# Refining a minibinder against a pentapeptide repeat protein

The starting design was a helical minibinder of 94 residues, set against a pentapeptide repeat-containing protein from Actinomycetes. All structures and binding outcomes described here were computed, not measured.

Target sequence: MIDLPGATRKSFAGLDLRHATLDRRFFKLCDFRGADLRGASLRGVSFGGCDLREADLRDTDLSYATFGPVRTHDPSFGRTDVTGALWQGAVLRGVTAEDVVGWPHEAAM

Starting binder: MMTFEEIVEEFEEVVDRMYEERLSEDEADELIAEPMEKLSELIGDDNDPEVILAVNRIYYILEAIPDAGEDPEEIKEEIRRLLRKIERRYERSR

Backbone model:
Amino acid sequence: MIDLPGATRKSFAGLDLRHATLDRRFFKLCDFRGADLRGASLRGVSFGGCDLREADLRDTDLSYATFGPVRTHDPSFGRTDVTGALWQGAVLRGVTAEDVVGWPHEAAM
Amino acid sequence: MMTFEEIVEEFEEVVDRMYEERLSEDEADELIAEPMEKLSELIGDDNDPEVILAVNRIYYILEAIPDAGEDPEEIKEEIRRLLRKIERRYERSR
């Protein structure tokens, strides 16, 4: 396993990641379904093609984070999916969100 | 510790190898990781938004190469431009 600042194709589904410090990490095609990220520091983090369905992102610092696709032949694997994620209290200053499934239309409340 | 010029050379070599060699997914990930780690070590925990965004952009450019149809020299030029932006802002913040 190559130790980029992040992970590729790793599962963190359902994990308790509250208050983790994951600033500027690169996650490629990772599974965060149902992960509890409340209060985590995620400044400048990259979620490339990650599955964040039902993840708890409340009270996170996502300043300058990137949620975007990676290139694949299957668009459902190449797009980050945040359907059902919780966002209350998340800081979204400067976030880049491109081609994201389930991105909240209202101000993340 | 590497200089910014040495890091530029490493990224340019990575681009060339990704275009010219049949790399496994693990090999490509490892090849990308080395200069990214060196860049991260050089700039430290810089919170400058322009630095954060430029570093992220470099990563995504490299990550996309296996499916890219672009001229590798154009890719190297863009990475060089981003690294120069990072260098300029890093020096100002010291």

The binder lay against the target with its second and third helices. Its Met36, Asn56 and Tyr59 rested on target Phe26, while Pro49 met target Tyr64 and Ile52 met target Arg24. Binder Glu25, Asp45 and Glu63 formed salt bridges with target Arg9, Arg24 and Lys28, respectively.

Each round tested swaps in the binder against the parent sequence, meaning the best design up to that point.

## Round 1: E63L

E63L was predicted to be deleterious. In helix 3, Glu63 had paired with target Lys28 and leaned on target Val70. Leucine cannot form that salt bridge, which may explain why the variant had no reliable placement on the target.

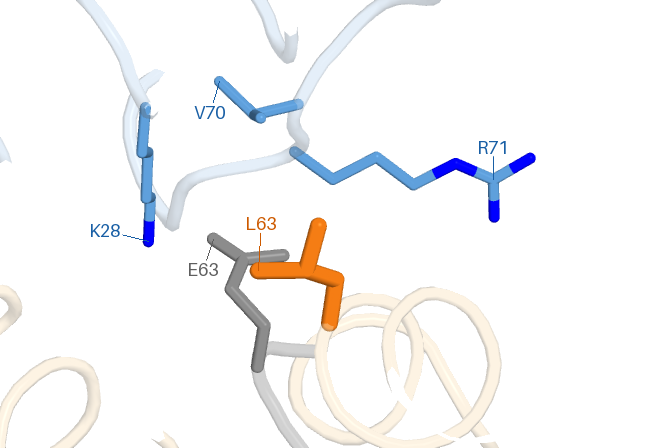
E63L beside target Lys28, Val70 and Arg71, with the old side chain gray, the new one orange and target residues blue. In every panel, a dashed line is a polar contact in that particular model; the text goes by what most predictions agree on, which may be fewer bonds.

## Round 2: E30D

With E30D, predicted binding was essentially unchanged. Neither acid at this helix 2 position kept a stable contact with the target, so shortening it probably cost little. Binder Ile52 newly touched target Tyr64, but the parent sequence was retained.

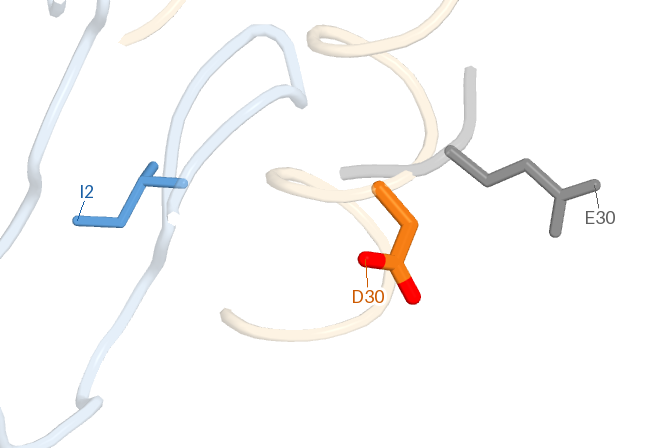
E30D near target Ile2.

## Round 3: D29E

The calculation disfavored D29E. Asp29, in helix 2, had only grazed target Thr8 and Lys28, yet lengthening it by a methylene left the binding mode uncertain. Such faint contacts do not explain the result.

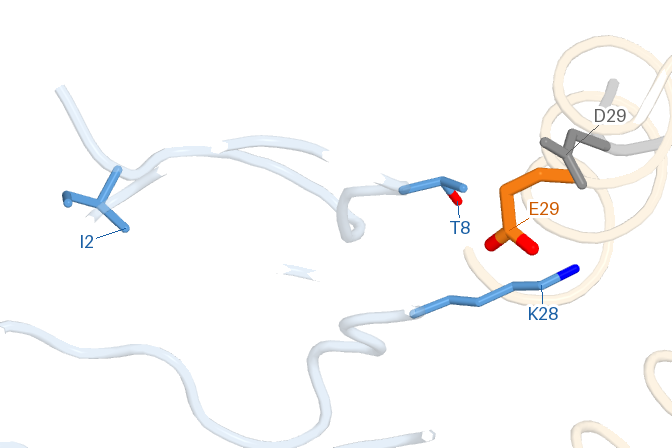
D29E near target Ile2, Thr8 and Lys28.

## Round 4: Y60G+E63D

Y60G+E63D gave a poorer predicted binder, with no dependable pose. Binder Tyr60 had hydrogen-bonded to target Ser46 and covered both it and Thr66, while Glu63 had reached target Lys28. Glycine removes the ring and tends to weaken helices, and aspartate shortens the acid's reach. This round could not separate the effects.

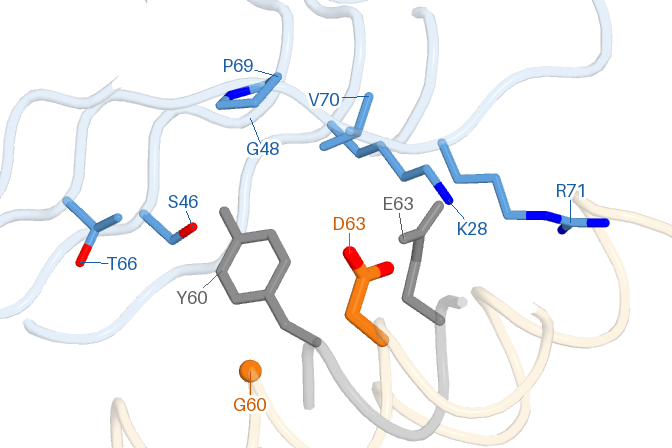
Y60G+E63D by target Lys28, Ser46, Thr66 and Val70.

## Round 5: L53F+N56R

Predicted binding was greatly improved by L53F+N56R. In helix 3, Leu53 had made no lasting target contact, whereas Phe53 settled against target Tyr64. Arg56 kept the asparagine's contact with target Phe26 and its hydrogen bond to the Gly44 backbone. It also reached target Thr66 and bonded to the Tyr64 backbone.

Aromatic rings pack well together, and arginine offers backbone carbonyls a long-range hydrogen-bond donor, so either swap could have contributed. Elsewhere, binder Asp26 took over the salt bridge to target Arg9 from Glu25, which gained a hydrogen bond to target Thr72. Binder Glu37 met target Pro5, and Tyr60 lost its bond to target Ser46. This variant became the parent sequence.

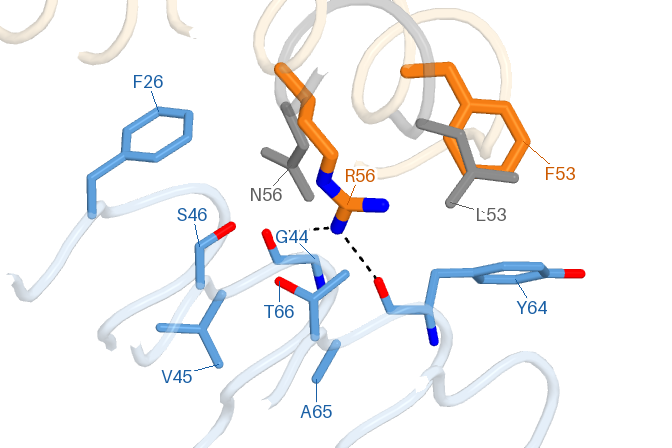
L53F+N56R among target Phe26, Gly44, Tyr64 and Thr66.

## Round 6: N47D+I52L

N47D+I52L was predicted to be very damaging, and no convincing complex emerged. Asn47, in the binder's loop, had hydrogen-bonded to target Asp23 and Arg24. Ile52 had nestled among target Arg24, Arg43, Gly44 and Tyr64. A new negative charge beside Asp23, a differently branched side chain in that niche, or both may have been responsible.

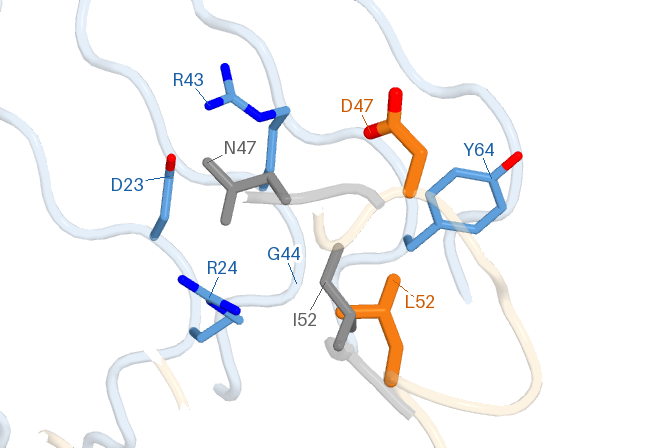
N47D+I52L near target Asp23, Arg24, Arg43 and Tyr64.

## Round 7: D26A+E63L

The calculation strongly disfavored D26A+E63L. Binder Asp26 and Glu63 had formed salt bridges with target Arg9 and Lys28. With both charges gone, the binder could not be placed with confidence. E63L alone had already reduced predicted binding in the starting design, so the share due to D26A remained unknown.

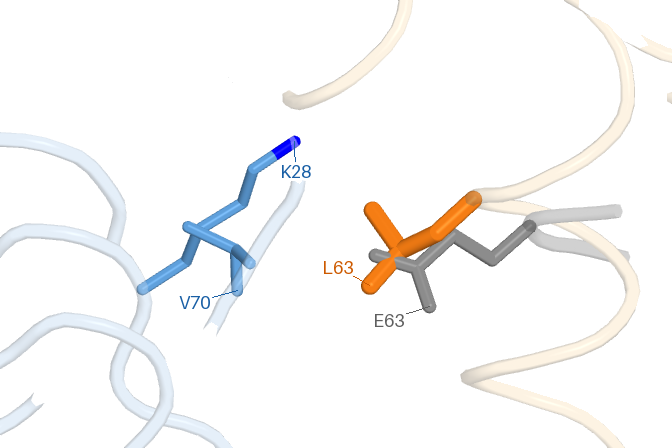
E63L near target Lys28 and Val70.

## Round 8: V55M

V55M reduced predicted binding. Val55, in helix 3, had sat against target Phe26, but the longer methionine met target Arg24 instead. Binder Ile52 also lost touch with target Arg43. New contacts elsewhere, including a hydrogen bond from Arg56 to target Ser46, did not compensate. Compact valine probably fitted the aromatic surface better.

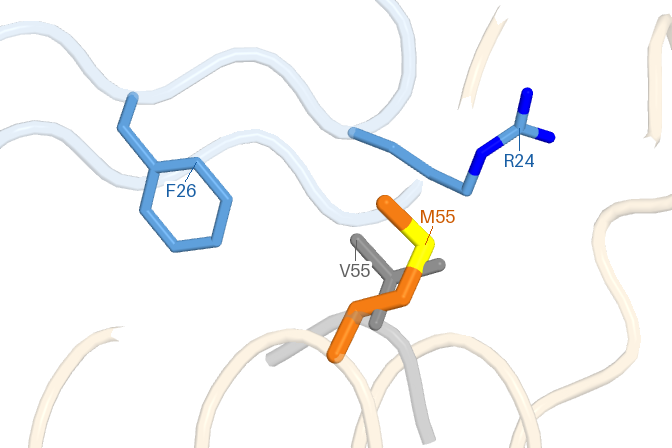
V55M beside target Arg24 and Phe26.

## Round 9: D26E

D26E was predicted to be neutral. In helix 2, Asp26 had formed a salt bridge with target Arg9, which the glutamate only brushed. Binder Asp29 meanwhile gained contact with target Thr8. That particular bridge therefore seemed dispensable, at least while the charge remained. The swap was not kept.

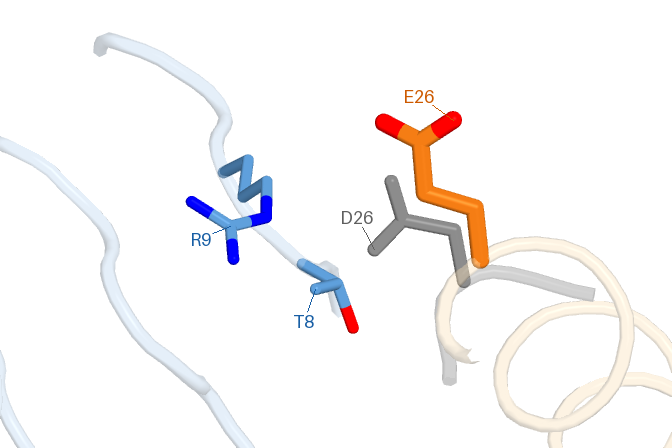
D26E next to target Thr8 and Arg9.

## Round 10: E25D+E37Q

E25D+E37Q made a much poorer predicted binder. Glu25 had paired with target Lys28 and hydrogen-bonded to target Thr72, whereas Asp25 lay near the like charge of target Asp74. Glu37 had a salt bridge to target Arg25 and a hydrogen bond to the target Gly6 backbone. Gln37 lost both and simply rested on target Leu4 and Pro5. Repulsion and lost charge pairing plausibly acted together.

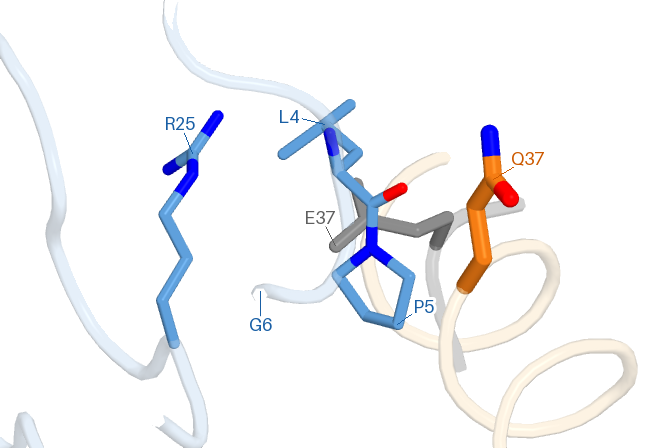
E37Q near target Leu4, Pro5, Gly6 and Arg25.

## Round 11: E37N

On its own, E37N was predicted to be deleterious. Asn37 still touched target Pro5 and bonded to the Gly6 backbone, but the short, neutral side chain no longer engaged target Arg25. Binder Ser40 also lost a hydrogen bond to target Arg24. As both amides tried at position 37 gave up the Arg25 salt bridge, the negative charge probably mattered.

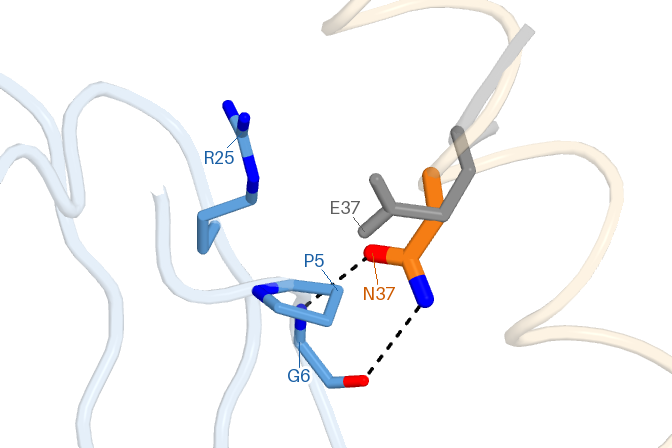
E37N beside target Pro5, Gly6 and Arg25.

## Round 12: I43L+I52Q

Predicted binding fell sharply with I43L+I52Q, and the pose became unreliable. Binder Ile43, in helix 2, and Ile52 had both pressed against target Arg24. Leucine changes the shape of the former, while glutamine puts a polar group into the latter's niche by target Tyr64. Either could have disturbed the fit.

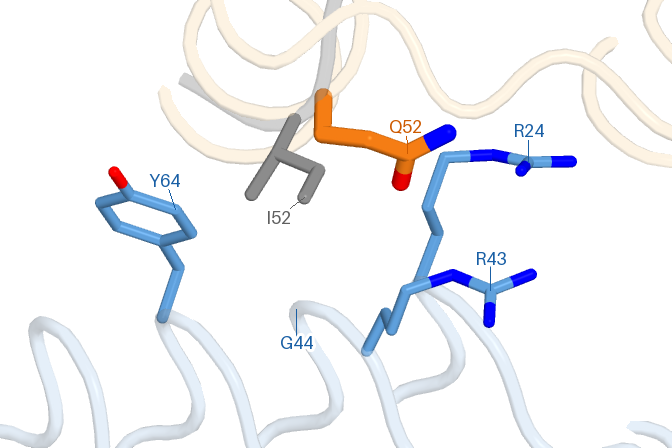
I52Q, with the variant overlaid on the earlier design's pose, near target Arg24, Arg43, Gly44 and Tyr64.

## Round 13: R56S

R56S was predicted to be highly damaging. Binder Arg56 had stretched across target Phe26 and Thr66 while bonding to the backbones of Gly44 and Tyr64. Serine is too short to span these sites, a likely reason that no trustworthy pose was found.

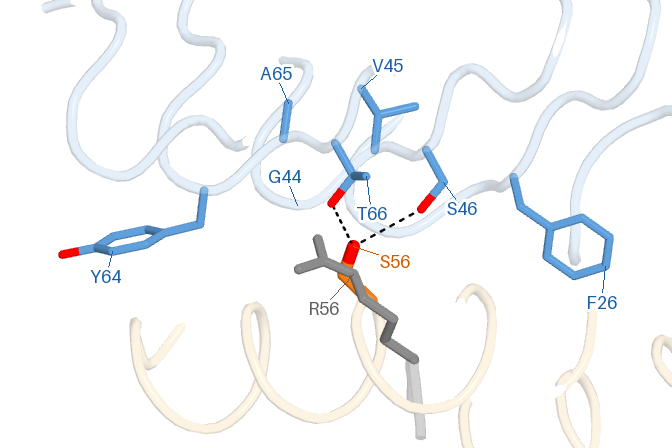
R56S facing target Phe26, Gly44, Tyr64 and Thr66.

## Round 14: I52V+F53I

I52V+F53I was heavily disfavored by the calculation, and the binder's position was left unresolved. Binder Ile52 and Phe53 had both contacted target Tyr64. These swaps kept the patch hydrophobic but shrank it and removed the ring, suggesting that size and shape mattered at one or both positions.

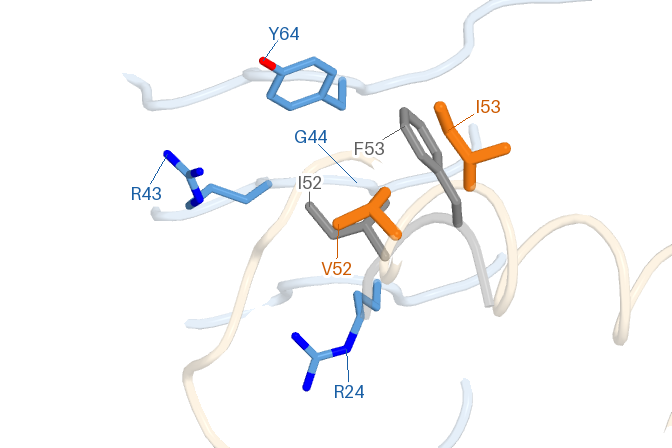
I52V+F53I near target Arg24, Arg43, Gly44 and Tyr64.

## Round 15: A33I

A33I was predicted to be beneficial. Ala33, in helix 2, had made no persistent target contact, but isoleucine reached target Ala7, probably burying some extra nonpolar surface. Binder Asp29 also met target Thr8. Although Ser40 lost a hydrogen bond to target Arg25 and Ile52 lost contact with target Arg43, the variant became the parent sequence.

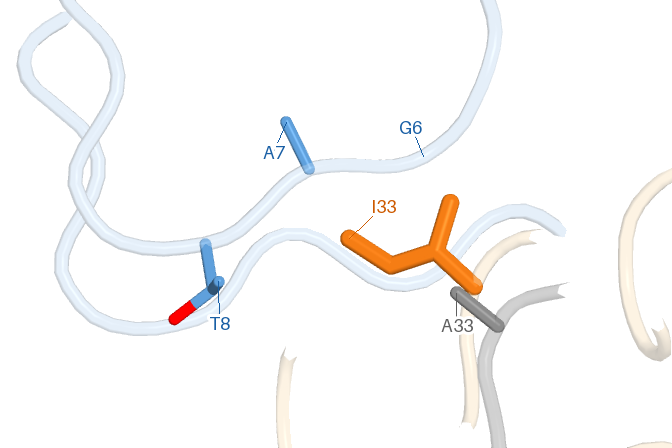
A33I beside target Gly6, Ala7 and Thr8.

## Round 16: E30N+R56S

With E30N+R56S, predicted binding was greatly reduced. Binder Glu30 had come to rest on target Thr8, which Asn30 scarcely reached. Ser56 kept contact with target Phe26 but lost Thr66 and the arginine's hydrogen bonds to Gly44, Tyr64 and Ser46. Binder Tyr60 bonded to Ser46 instead. Given round 13, R56S was probably the main cause.

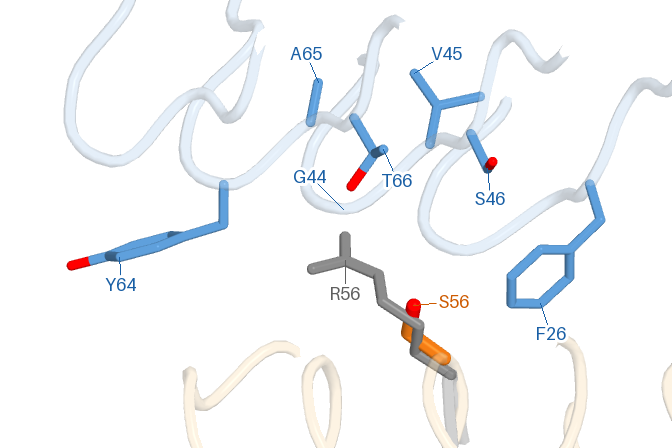
R56S near target Phe26, Gly44, Ser46, Tyr64 and Thr66.

## Round 17: E63D

E63D was predicted to be tolerated, with no clear gain, and was not carried forward. Asp63 preserved the salt bridge to target Lys28, and its backbone hydrogen-bonded to target Arg71. Set beside E63L, this suggested that charge mattered more than length. It also pointed to Y60G as the likelier problem in round 4, although the parent sequence differed.

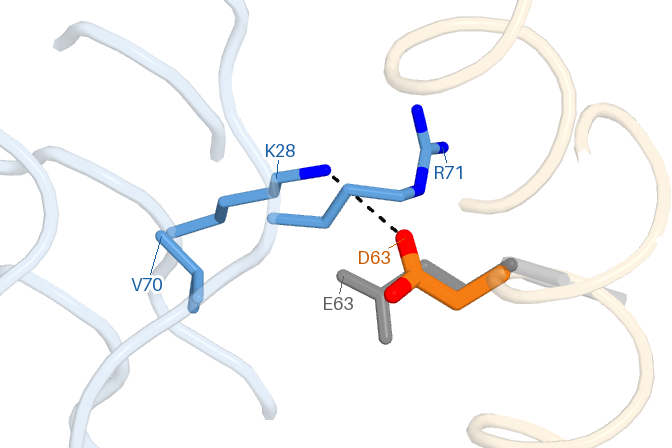
E63D by target Lys28, Val70 and Arg71.

## Round 18: R56M

R56M gave a far poorer predicted binder. Methionine still lay across target Phe26 and Thr66, but could not reproduce the arginine's hydrogen bonds to target Gly44, Tyr64 and Ser46. Since neither serine nor methionine could stand in, the position appeared to need both length and a hydrogen-bond-donating tip.

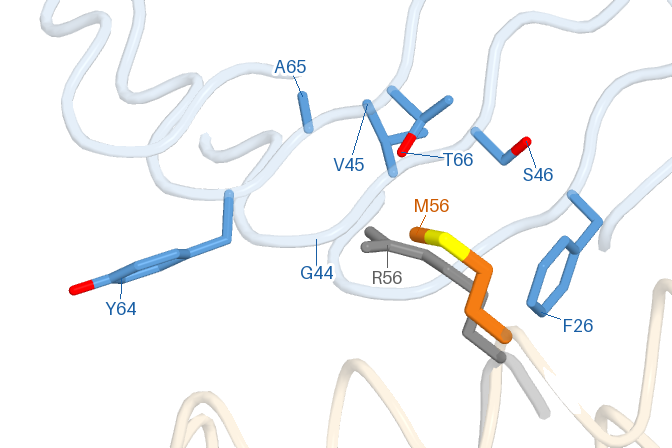
R56M among target Phe26, Gly44, Ser46, Tyr64 and Thr66.

## Round 19: S40N+E63D

S40N+E63D left predicted binding about the same, so the parent sequence stayed. In helix 2, Ser40 had hydrogen-bonded to target Arg24 through both its backbone and side chain, and Asn40 kept a side-chain bond. Asp63 again paired with target Lys28. Both swaps apparently preserved enough of the original polar chemistry.

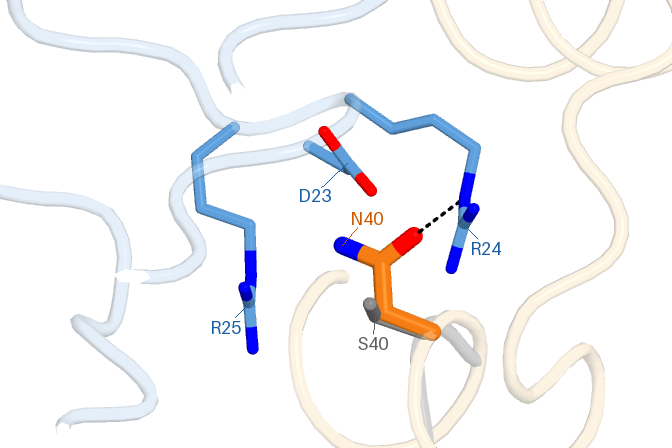
S40N near target Asp23, Arg24 and Arg25.

## What this target wants from a binder

The best design carried A33I+L53F+N56R. It was a far better predicted binder than the start, with a confidently modelled interface.

Final binder: MMTFEEIVEEFEEVVDRMYEERLSEDEADELIIEPMEKLSELIGDDNDPEVIFAVRRIYYILEAIPDAGEDPEEIKEEIRRLLRKIERRYERSR

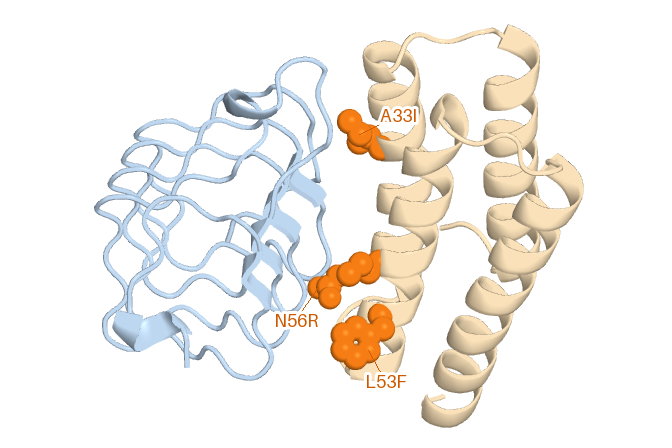
The whole final complex, with the target pale blue, the binder pale orange and side chains that differ from the start as orange spheres.

The predictions favor arginine at binder position 56, lying across target Phe26 and Thr66 and bonding to Ser46 and the Gly44 and Tyr64 backbones. Around it they favor well-fitted nonpolar side chains: compact Val55 on target Phe26, and Ile52 and Phe53 on target Tyr64, though these last two were only changed in combinations. At position 33, they favor a hydrophobic residue large enough to reach target Ala7.

They also favor acids facing the target's basic residues, with glutamate at 37 for target Arg25 and either glutamate or aspartate at 63 for target Lys28. Positions 26, 30 and 40 accepted conservative swaps.

The calculations argue against removing the charge at 37 or 63, putting serine or methionine at 56, and lengthening residues 29 or 55. More tentatively, since the evidence came from paired swaps, they discourage reshaping Ile52, replacing Tyr60 with glycine, and placing acids close to target Asp23 or Asp74.